# Substitutions in a minibinder against R1A-3

The target is late blight resistance protein homolog R1A-3 from Nicotiana.

Target sequence: MGLGKNENGFPVLDSLHRLETLKVHFFNSPKIGPSRLNFPLNLKKLTLCKFYLPPAEISIIAKLVKLEILKLQQVVFEREEWEVADEEFPKLKLLKLENLKLSQWRASDEAFQNLRRLVVTRCLKLEAIPLCFADLCSLERIEVKSCNQSVADSAMDIRNTQGEVYGIDYTKVSIEL

Starting binder sequence: MEEEEEEIVVLRTREGRVYIFRIPPSGETVEIEIPDGNNVSLDLSQPGVSAEELLEELLAIFANQLGIVEFERRRRRR

Backbone model:
């Protein structure tokens, strides 16, 4: 069946120019083949629930130049890996990761240049927050809730690295395991 | 007392696929039943933007991209 290859049964939304916020829930098991999820370019806030994200789709989201808030809930990353490339998420200020099927998260030190707040909740397979977050001058807060100890340790390592390099406390870290 | 009517829009393609939009009385969300797949919930509430206008734009996008040949609106009481 070719529906999921060129058309996933769901239309391209990029013509909704006035849409600045969008929340999309899939309520059943995500049906995943490569798909074209073209979101409106003026989006400032995107919430995705119960999505399967192959690298091509997350890369499309990462290049939404006006996106300021991204919330991922119950999302499955292909191979449980997420690698964020240079210049991705350029205006993102809030990233909330909740109950994700994600093990390895890596990011370029040129990604997330304006990120202010990271919230990671119930990401039970996640191994660490990328240490390059210590280089983000805009990062004001990291919240870790109900994750494993290695994620909590990585958040503390980020804060400690900032303290050692700058001598001041730029990022507040809250941990509730 | 208060009438809480859900608006239902049924779109049918020439291949017989059916999409069902369910819009609560508030009009701030839409739930879309996709053929052979998941239900999708979209939040239409935007600051300073009419949810009704966004819904109509969304319906037009479905109609234009999916080859809709039948379009039916109705209201369902709860």
């Amino acid at each position: 069946m070719g529906l999921g290859k060129n058309e996933n049964g769901f239309p391209v939304l990029d013509s909704l120019h006035r849409l600045e916020t969008l929340k999309v829930h899939f309520f059943n098991s995500p049906k995943i083949g490569p798909s074209r999820l073209n979101f409106p370019l003026n989006l400032k806030k995107l919430t995705l629930c119960k999505f399967y994200l192959p690298p091509a789709e997350i890369s499309i989201i990462a290049k939404l130049v006006k996106l300021e808030i991204l919330k991922l809930q119950q999302v499955v990353f292909e191979r449980e890996e997420w690698e964020v490339a240079d210049e991705e998420f350029p205006k993102l200020k809030l990233l909330k990761l909740e109950n994700l099927k994600l093990s390895q998260w890596r990011a370029s030190d040129e990604a997330f240049q304006n990120l202010r707040r990271l919230v990671v909740t119930r990401c039970l397979k996640l191994e660490a927050i990328p240490l390059c977050f210590a280089d983000l001058c805009s990062l004001e807060r990291i919240e870790v809730k109900s994750c494993n100890q290695s994620v909590a340790d990585s958040a503390m390592d980020i804060r400690n690295t900032q303290g050692e390099v700058y001598g001041i406390d730029y990022t507040k870290v809250s941990i509730e395991l | 007392m208060e009438e809480e009517e859900e608006e239902i829009v049924v779109l049918r393609t020439r291949e017989g696929r059916v999409y069902i939009f369910r819009i609560p009385p508030s009009g701030e969300t839409v739930e879309i039943e996709i053929p052979d797949g998941n239900n999708v919930s979209l939040d239409l509430s935007q600051p300073g933007v009419s949810a009704e206008e966004l819904l109509e734009e969304l319906l037009a996008i479905f109609a234009n991209q999916l080859g809709i040949v039948e379009f039916e609106r109705r209201r369902r009481r709860r």

All structures and binding outcomes here are predictions, with no experimental measurements behind them.

## The paired strand and its flanking loops

Trial 1 changes the binder from D to T at position 43 and L to Y at position 66. D43 grazes target T21 and K23, and L66 grazes target G9 and P11. The predicted effect on affinity is beneficial, and this variant replaces the starting design as the reference, on which further substitutions are made. T43 forms a backbone hydrogen bond with target K23, and Y66 bonds to the backbone of target V12. Binder L42 and L44 gain packing, although Q46 loses hydrogen bonds. Threonine suits strands better than aspartate and may improve pairing, but either substitution could be responsible.

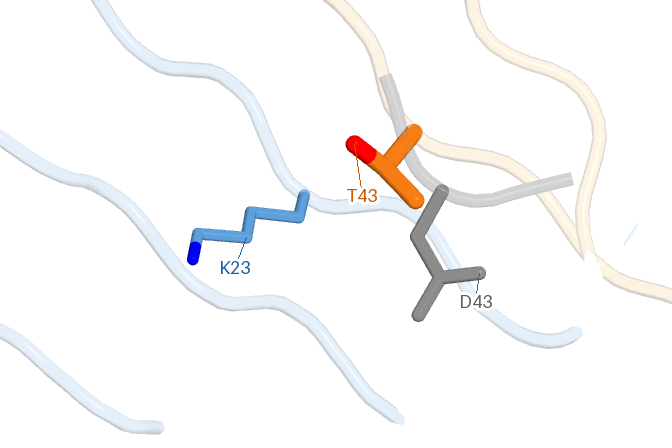
D (gray) to T (orange) at position 43, with target K23 (blue). Each close-up shows one of several predicted models, with close polar atoms joined by dashes; the discussion ignores those that don't recur across predictions.

Trial 2 introduces R to Q at position 17 and L to R at position 42. R17 contacts target E7 and G9, while L42 rests against target F10, P11 and V24. So edited, the binder is expected to bind much less strongly, and the reference stands. No reliable bound arrangement emerges, plausibly because a charge now faces a nonpolar patch.

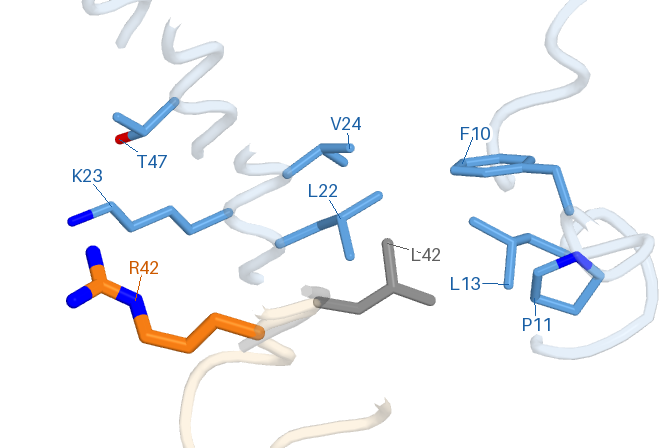
L to R at position 42, overlaid on the earlier design's pose, with target F10, P11 and V24.

Trial 3 makes E to L at position 33 and V to A at position 40. E33 has no lasting target contact, and V40 touches target F10 and F26. The model says the pair strengthens the interface, and both are carried forward. L33 also lacks steady contact, and A40 keeps only target F26. Binder Y19 regains packing on target G9, and binder N38 bonds to the backbone of target N8. A smaller residue at 40 may give this target loop room to settle, though its effect is not isolated.

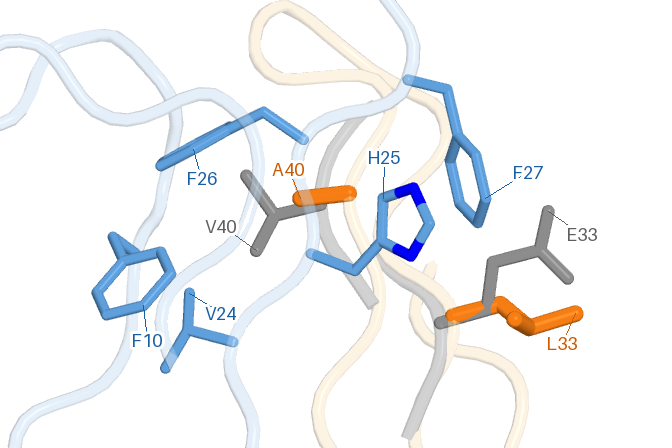
V to A at position 40 and E to L at position 33, with target F10 and V24 through F27.

Trial 4 combines L to W at position 42 with Q to L at position 65. L42 lies against target F10, P11 and V24, and Q65 hydrogen-bonds to the backbone of target V12. By prediction, the mutant should bind far less avidly than the reference, and it is dropped. W42 additionally reaches target L13, L22 and L37, while L65 loses steady contact. Tryptophan may be too bulky despite its wider reach, or the lost glutamine bond may matter.

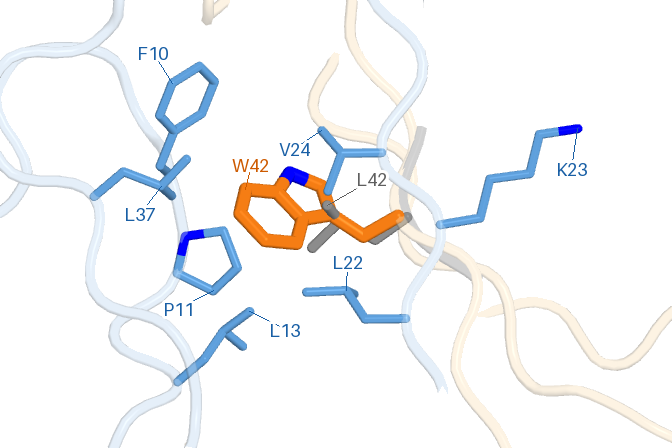
L to W at position 42, with target F10, P11, L13, L22, V24 and L37.

Trial 5 makes G to E at position 37 and A to R at position 63. The G37 backbone bonds to target K31, and A63 has no persistent contact. The computed effect on affinity is beneficial, and the variant becomes the reference. E37 keeps the backbone bond, R63 finds no steady partner, and binder N38 loses packing on target F26. These contacts do not explain the gain.

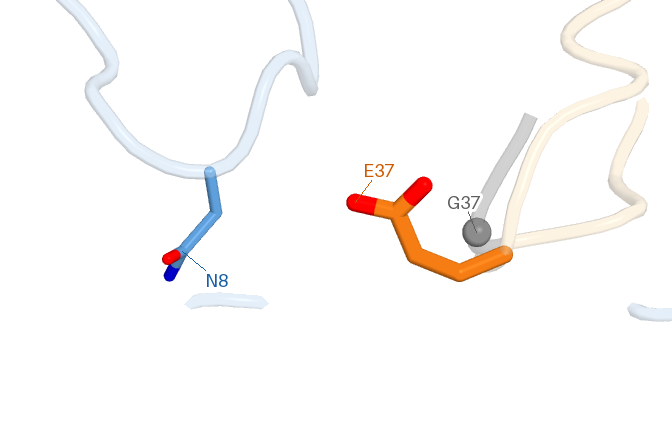
G to E at position 37, with target N8.

## Strand and helix around target L16 and L19

Trial 6 introduces L to Q at position 44 and P to I at position 47. L44 sits against target L19 and L22, and P47 against target E20. With these substitutions, the binder is predicted to bind much less strongly, so neither is kept. The variant cannot be placed on the target with confidence. A polar amide probably suits the target leucines poorly, although replacing proline may also loosen the binder loop.

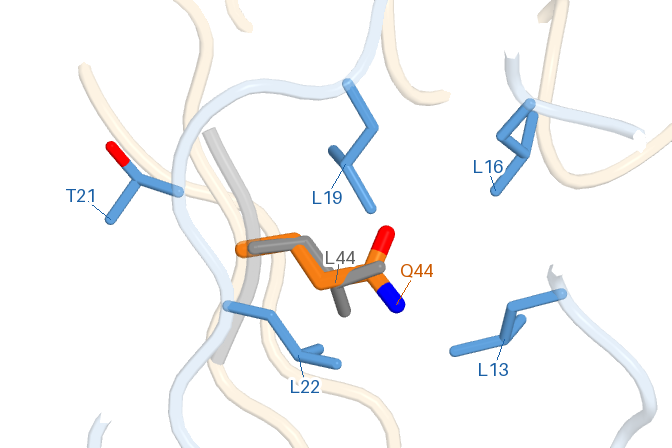
L to Q at position 44, with target L13, L16, L19 and L22.

Trial 7 pairs R to Q at position 17 with I to L at position 61. R17 touches target G9, and helix residue I61 touches target L16. The model says the interface stays about as strong, and the reference is unchanged. Q17 only brushes target N8, while L61 preserves the contact with target L16. Either aliphatic isomer appears adequate there. The apparent tolerance of Q17 also points to R42 as the main problem in trial 2.

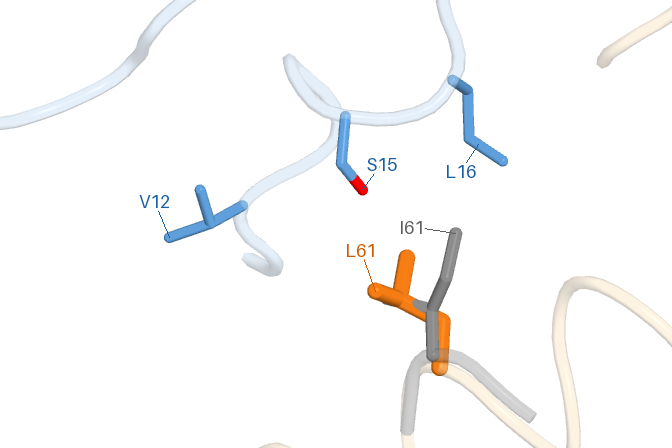
I to L at position 61, with target V12, S15 and L16.

Trial 8 makes L to M at position 44 and L to V at position 54. Both leucines contact target L19, and L44 also meets target L22. This mutant is expected to bind less avidly than the reference and is set aside. M44 retains both partners, but V54 loses contact, and binder Q46 no longer bonds to the backbone of target L19. Valine may be too short to cover that leucine, and methionine's flexibility could add a cost.

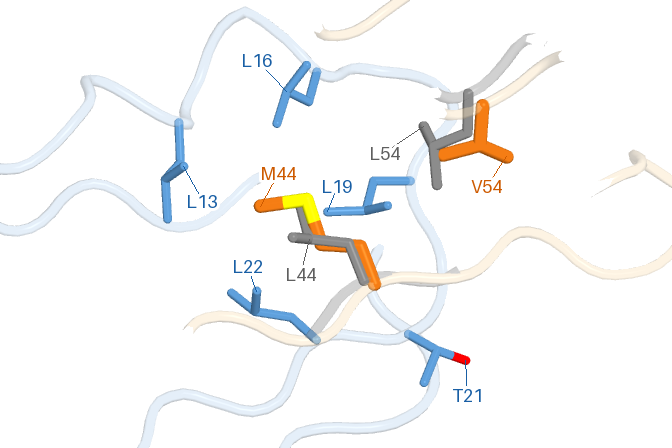
L to M at position 44 and L to V at position 54, with target L16, L19 and L22.

## The sheet and adjoining loops

Trial 9 makes S to H at position 41 and Q to H at position 46. S41 pairs with the backbone of target H25 and touches target F27. Q46 lies against target R18 and L19, bonding to the latter's backbone. The predicted effect on affinity is detrimental, and the reference stands. H41 preserves the serine's contacts, whereas H46 meets target R18 and E20 and gives up L19. That loss may contribute, though contacts also shift elsewhere.

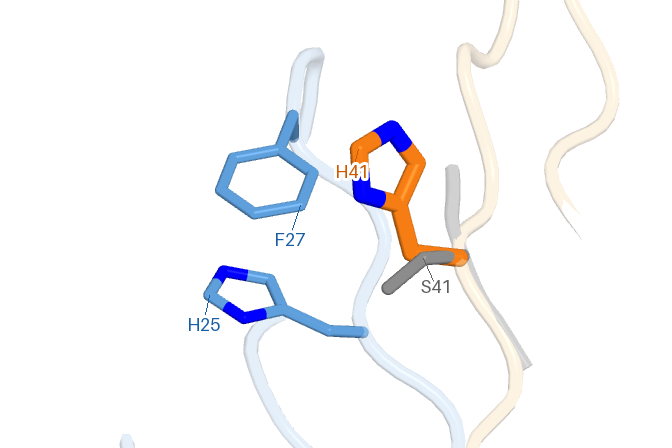
S to H at position 41, with target H25 and F27.

Trial 10 introduces I to Y at position 34 and V to I at position 49. I34 packs against target F10 and P11, and V49 skims target R18. Edited this way, the binder is predicted to bind less strongly, and the pair is discarded. Y34 keeps only target F10, I49 remains peripheral, and binder E37 loses its bond to target K31. Tyrosine may fit this patch less well, even though binder L42 and Y66 gain contacts.

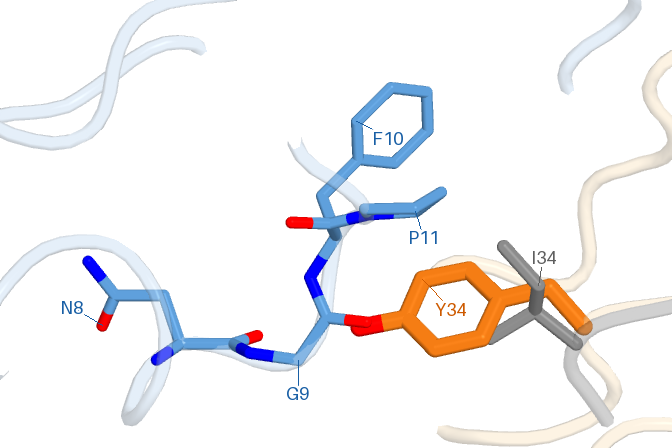
I to Y at position 34, with target N8, G9, F10 and P11.

Trial 11 combines T to D at position 43 with L to S at position 44. T43 pairs with the backbone of target K23, and L44 covers target L19 and L22. The model says these substitutions greatly weaken the interface, and neither is retained. No dependable complex emerges. As in trial 6, a polar residue at 44 probably sacrifices hydrophobic packing, and aspartate may further disfavor strand pairing.

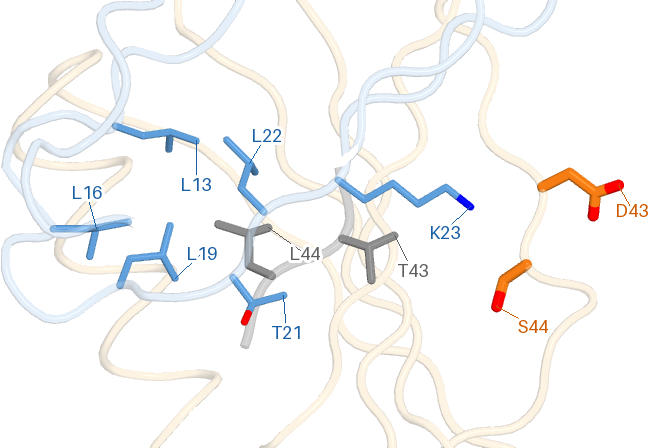
L to S at position 44 and T to D at position 43, overlaid on the earlier design's pose, with target L19, L22 and K23.

## The target's N-terminal loop and neighboring surface

Trial 12 makes E to A at position 6 and G to D at position 67. Neither original residue has steady target contact. By prediction, the mutant should bind more avidly than the reference, which it replaces. A6 remains uninvolved, and D67 only grazes target K5. However, the backbones of binder R63 and N64 now bond to target K5, and binder Q65 pairs with the backbone of target N6, while some other contacts lapse. The added negative charge may help draw in the lysine-bearing segment, though the substitutions are not tested separately.

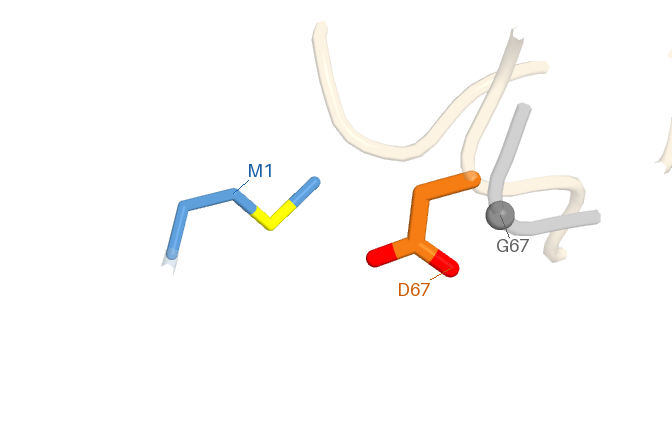
G to D at position 67, with target M1.

Trial 13 introduces R to K at position 17 and I to V at position 23. R17 rests on target G9, and I23 has no lasting contact. The computed effect on affinity is detrimental, so the reference stays. K17 lightly touches target E7 and G9, V23 has no steady partner, and binder N64 loses its bond to target K5. Since arginine seems dispensable in trial 7, the contacts offer no clear explanation.

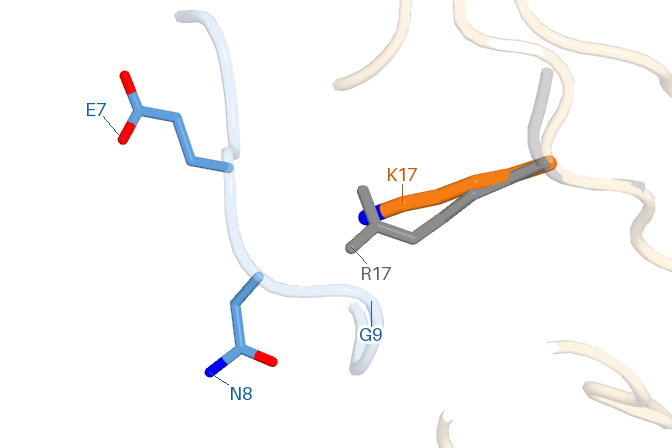
R to K at position 17, with target E7, N8 and G9.

Trial 14 makes L to I at position 42 and S to K at position 45. L42 contacts target F10 and V24, and S45 pairs with the backbone of target T21. The edited binder is expected to bind about as strongly and is not adopted. I42 meets target F10, P11 and L13, and K45 keeps the backbone bond while packing against target T21. Backbone bonds to target K5 and N6 disappear, so gains and losses may balance. Unlike arginine or tryptophan, isoleucine preserves leucine's size and aliphatic character.

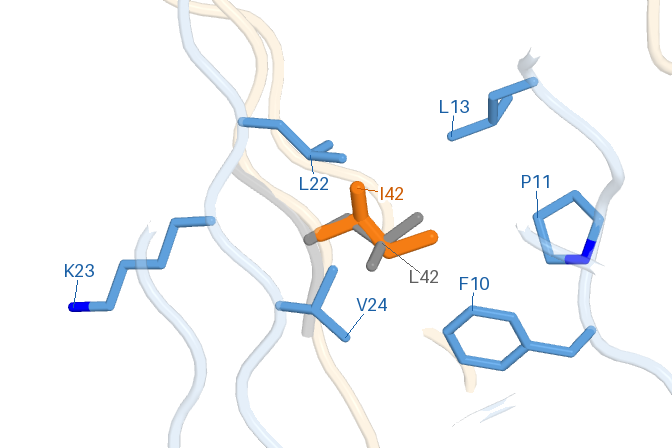
L to I at position 42, with target F10, P11, L13 and V24.

Trial 15 pairs E to D at position 15 with V to T at position 49. E15 lacks steady contact, and V49 just reaches target R18. The model says interface strength is essentially unchanged, and the reference is retained. Both new residues behave like their predecessors, although binder N64 loses its bond to target K5. Their peripheral placement probably explains the tolerance.

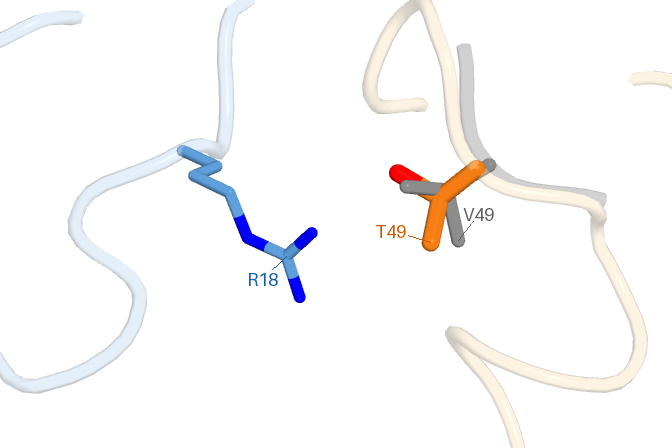
V to T at position 49, with target R18.

Trial 16 makes A to I at position 40 and Y to F at position 66. A40 touches target F26. Y66 packs against target N6 and P11 and hydrogen-bonds to target N6 and the N8 backbone. The mutant is predicted to bind less avidly than the reference and is not kept. I40 adds contact with target F10, while F66 lies against target N6, G9 and P11 without hydrogen bonds. The missing hydroxyl may be costly, as may bulk at 40, consistent with trial 3.

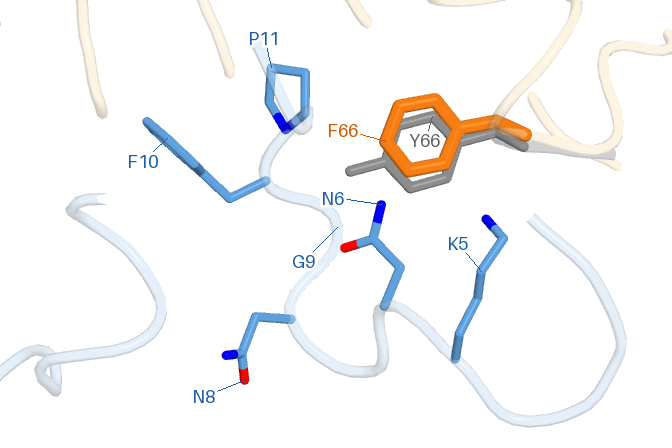
Y to F at position 66, with target N6, N8, G9 and P11.

## The whole interface

The best design comes from trial 12 and also carries the substitutions of trials 1, 3 and 5. Its interface is modelled with confidence, and its predicted binding is far better than that of the starting design.

Final binder sequence: MEEEEAEIVVLRTREGRVYIFRIPPSGETVEILIPDENNASLTLSQPGVSAEELLEELLAIFRNQYDIVEFERRRRRR

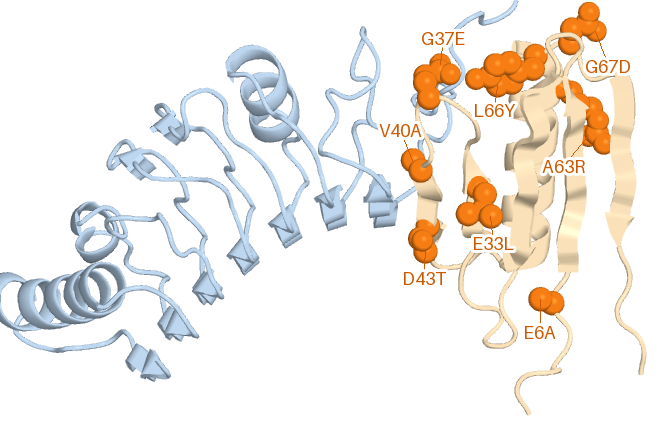
The final complex, with the target pale blue, the binder pale orange and side chains that differ from the start as orange spheres.

The predictions favor a binder whose residues 39 to 45 pair backbone to backbone with target T21 to F27. Along this stretch they favor a small side chain at 40, leucine or isoleucine at 42, threonine over aspartate at 43, and leucine at 44. Binder Q46 and L54 help cover target L19, isoleucine or leucine at 61 meets target L16, and binder E57, never varied, forms a salt bridge with target R18. The target's N-terminal loop is best matched by binder I34, hydrogen-bonding Q65 and Y66, and possibly an acidic residue at 67.

Because the substitutions come in pairs, these individual preferences are inferences. The predictions argue most against charge or great bulk at 42 and polar residues at 44, and more tentatively against shortening L54 or removing the hydrogen-bonding groups at 65 and 66.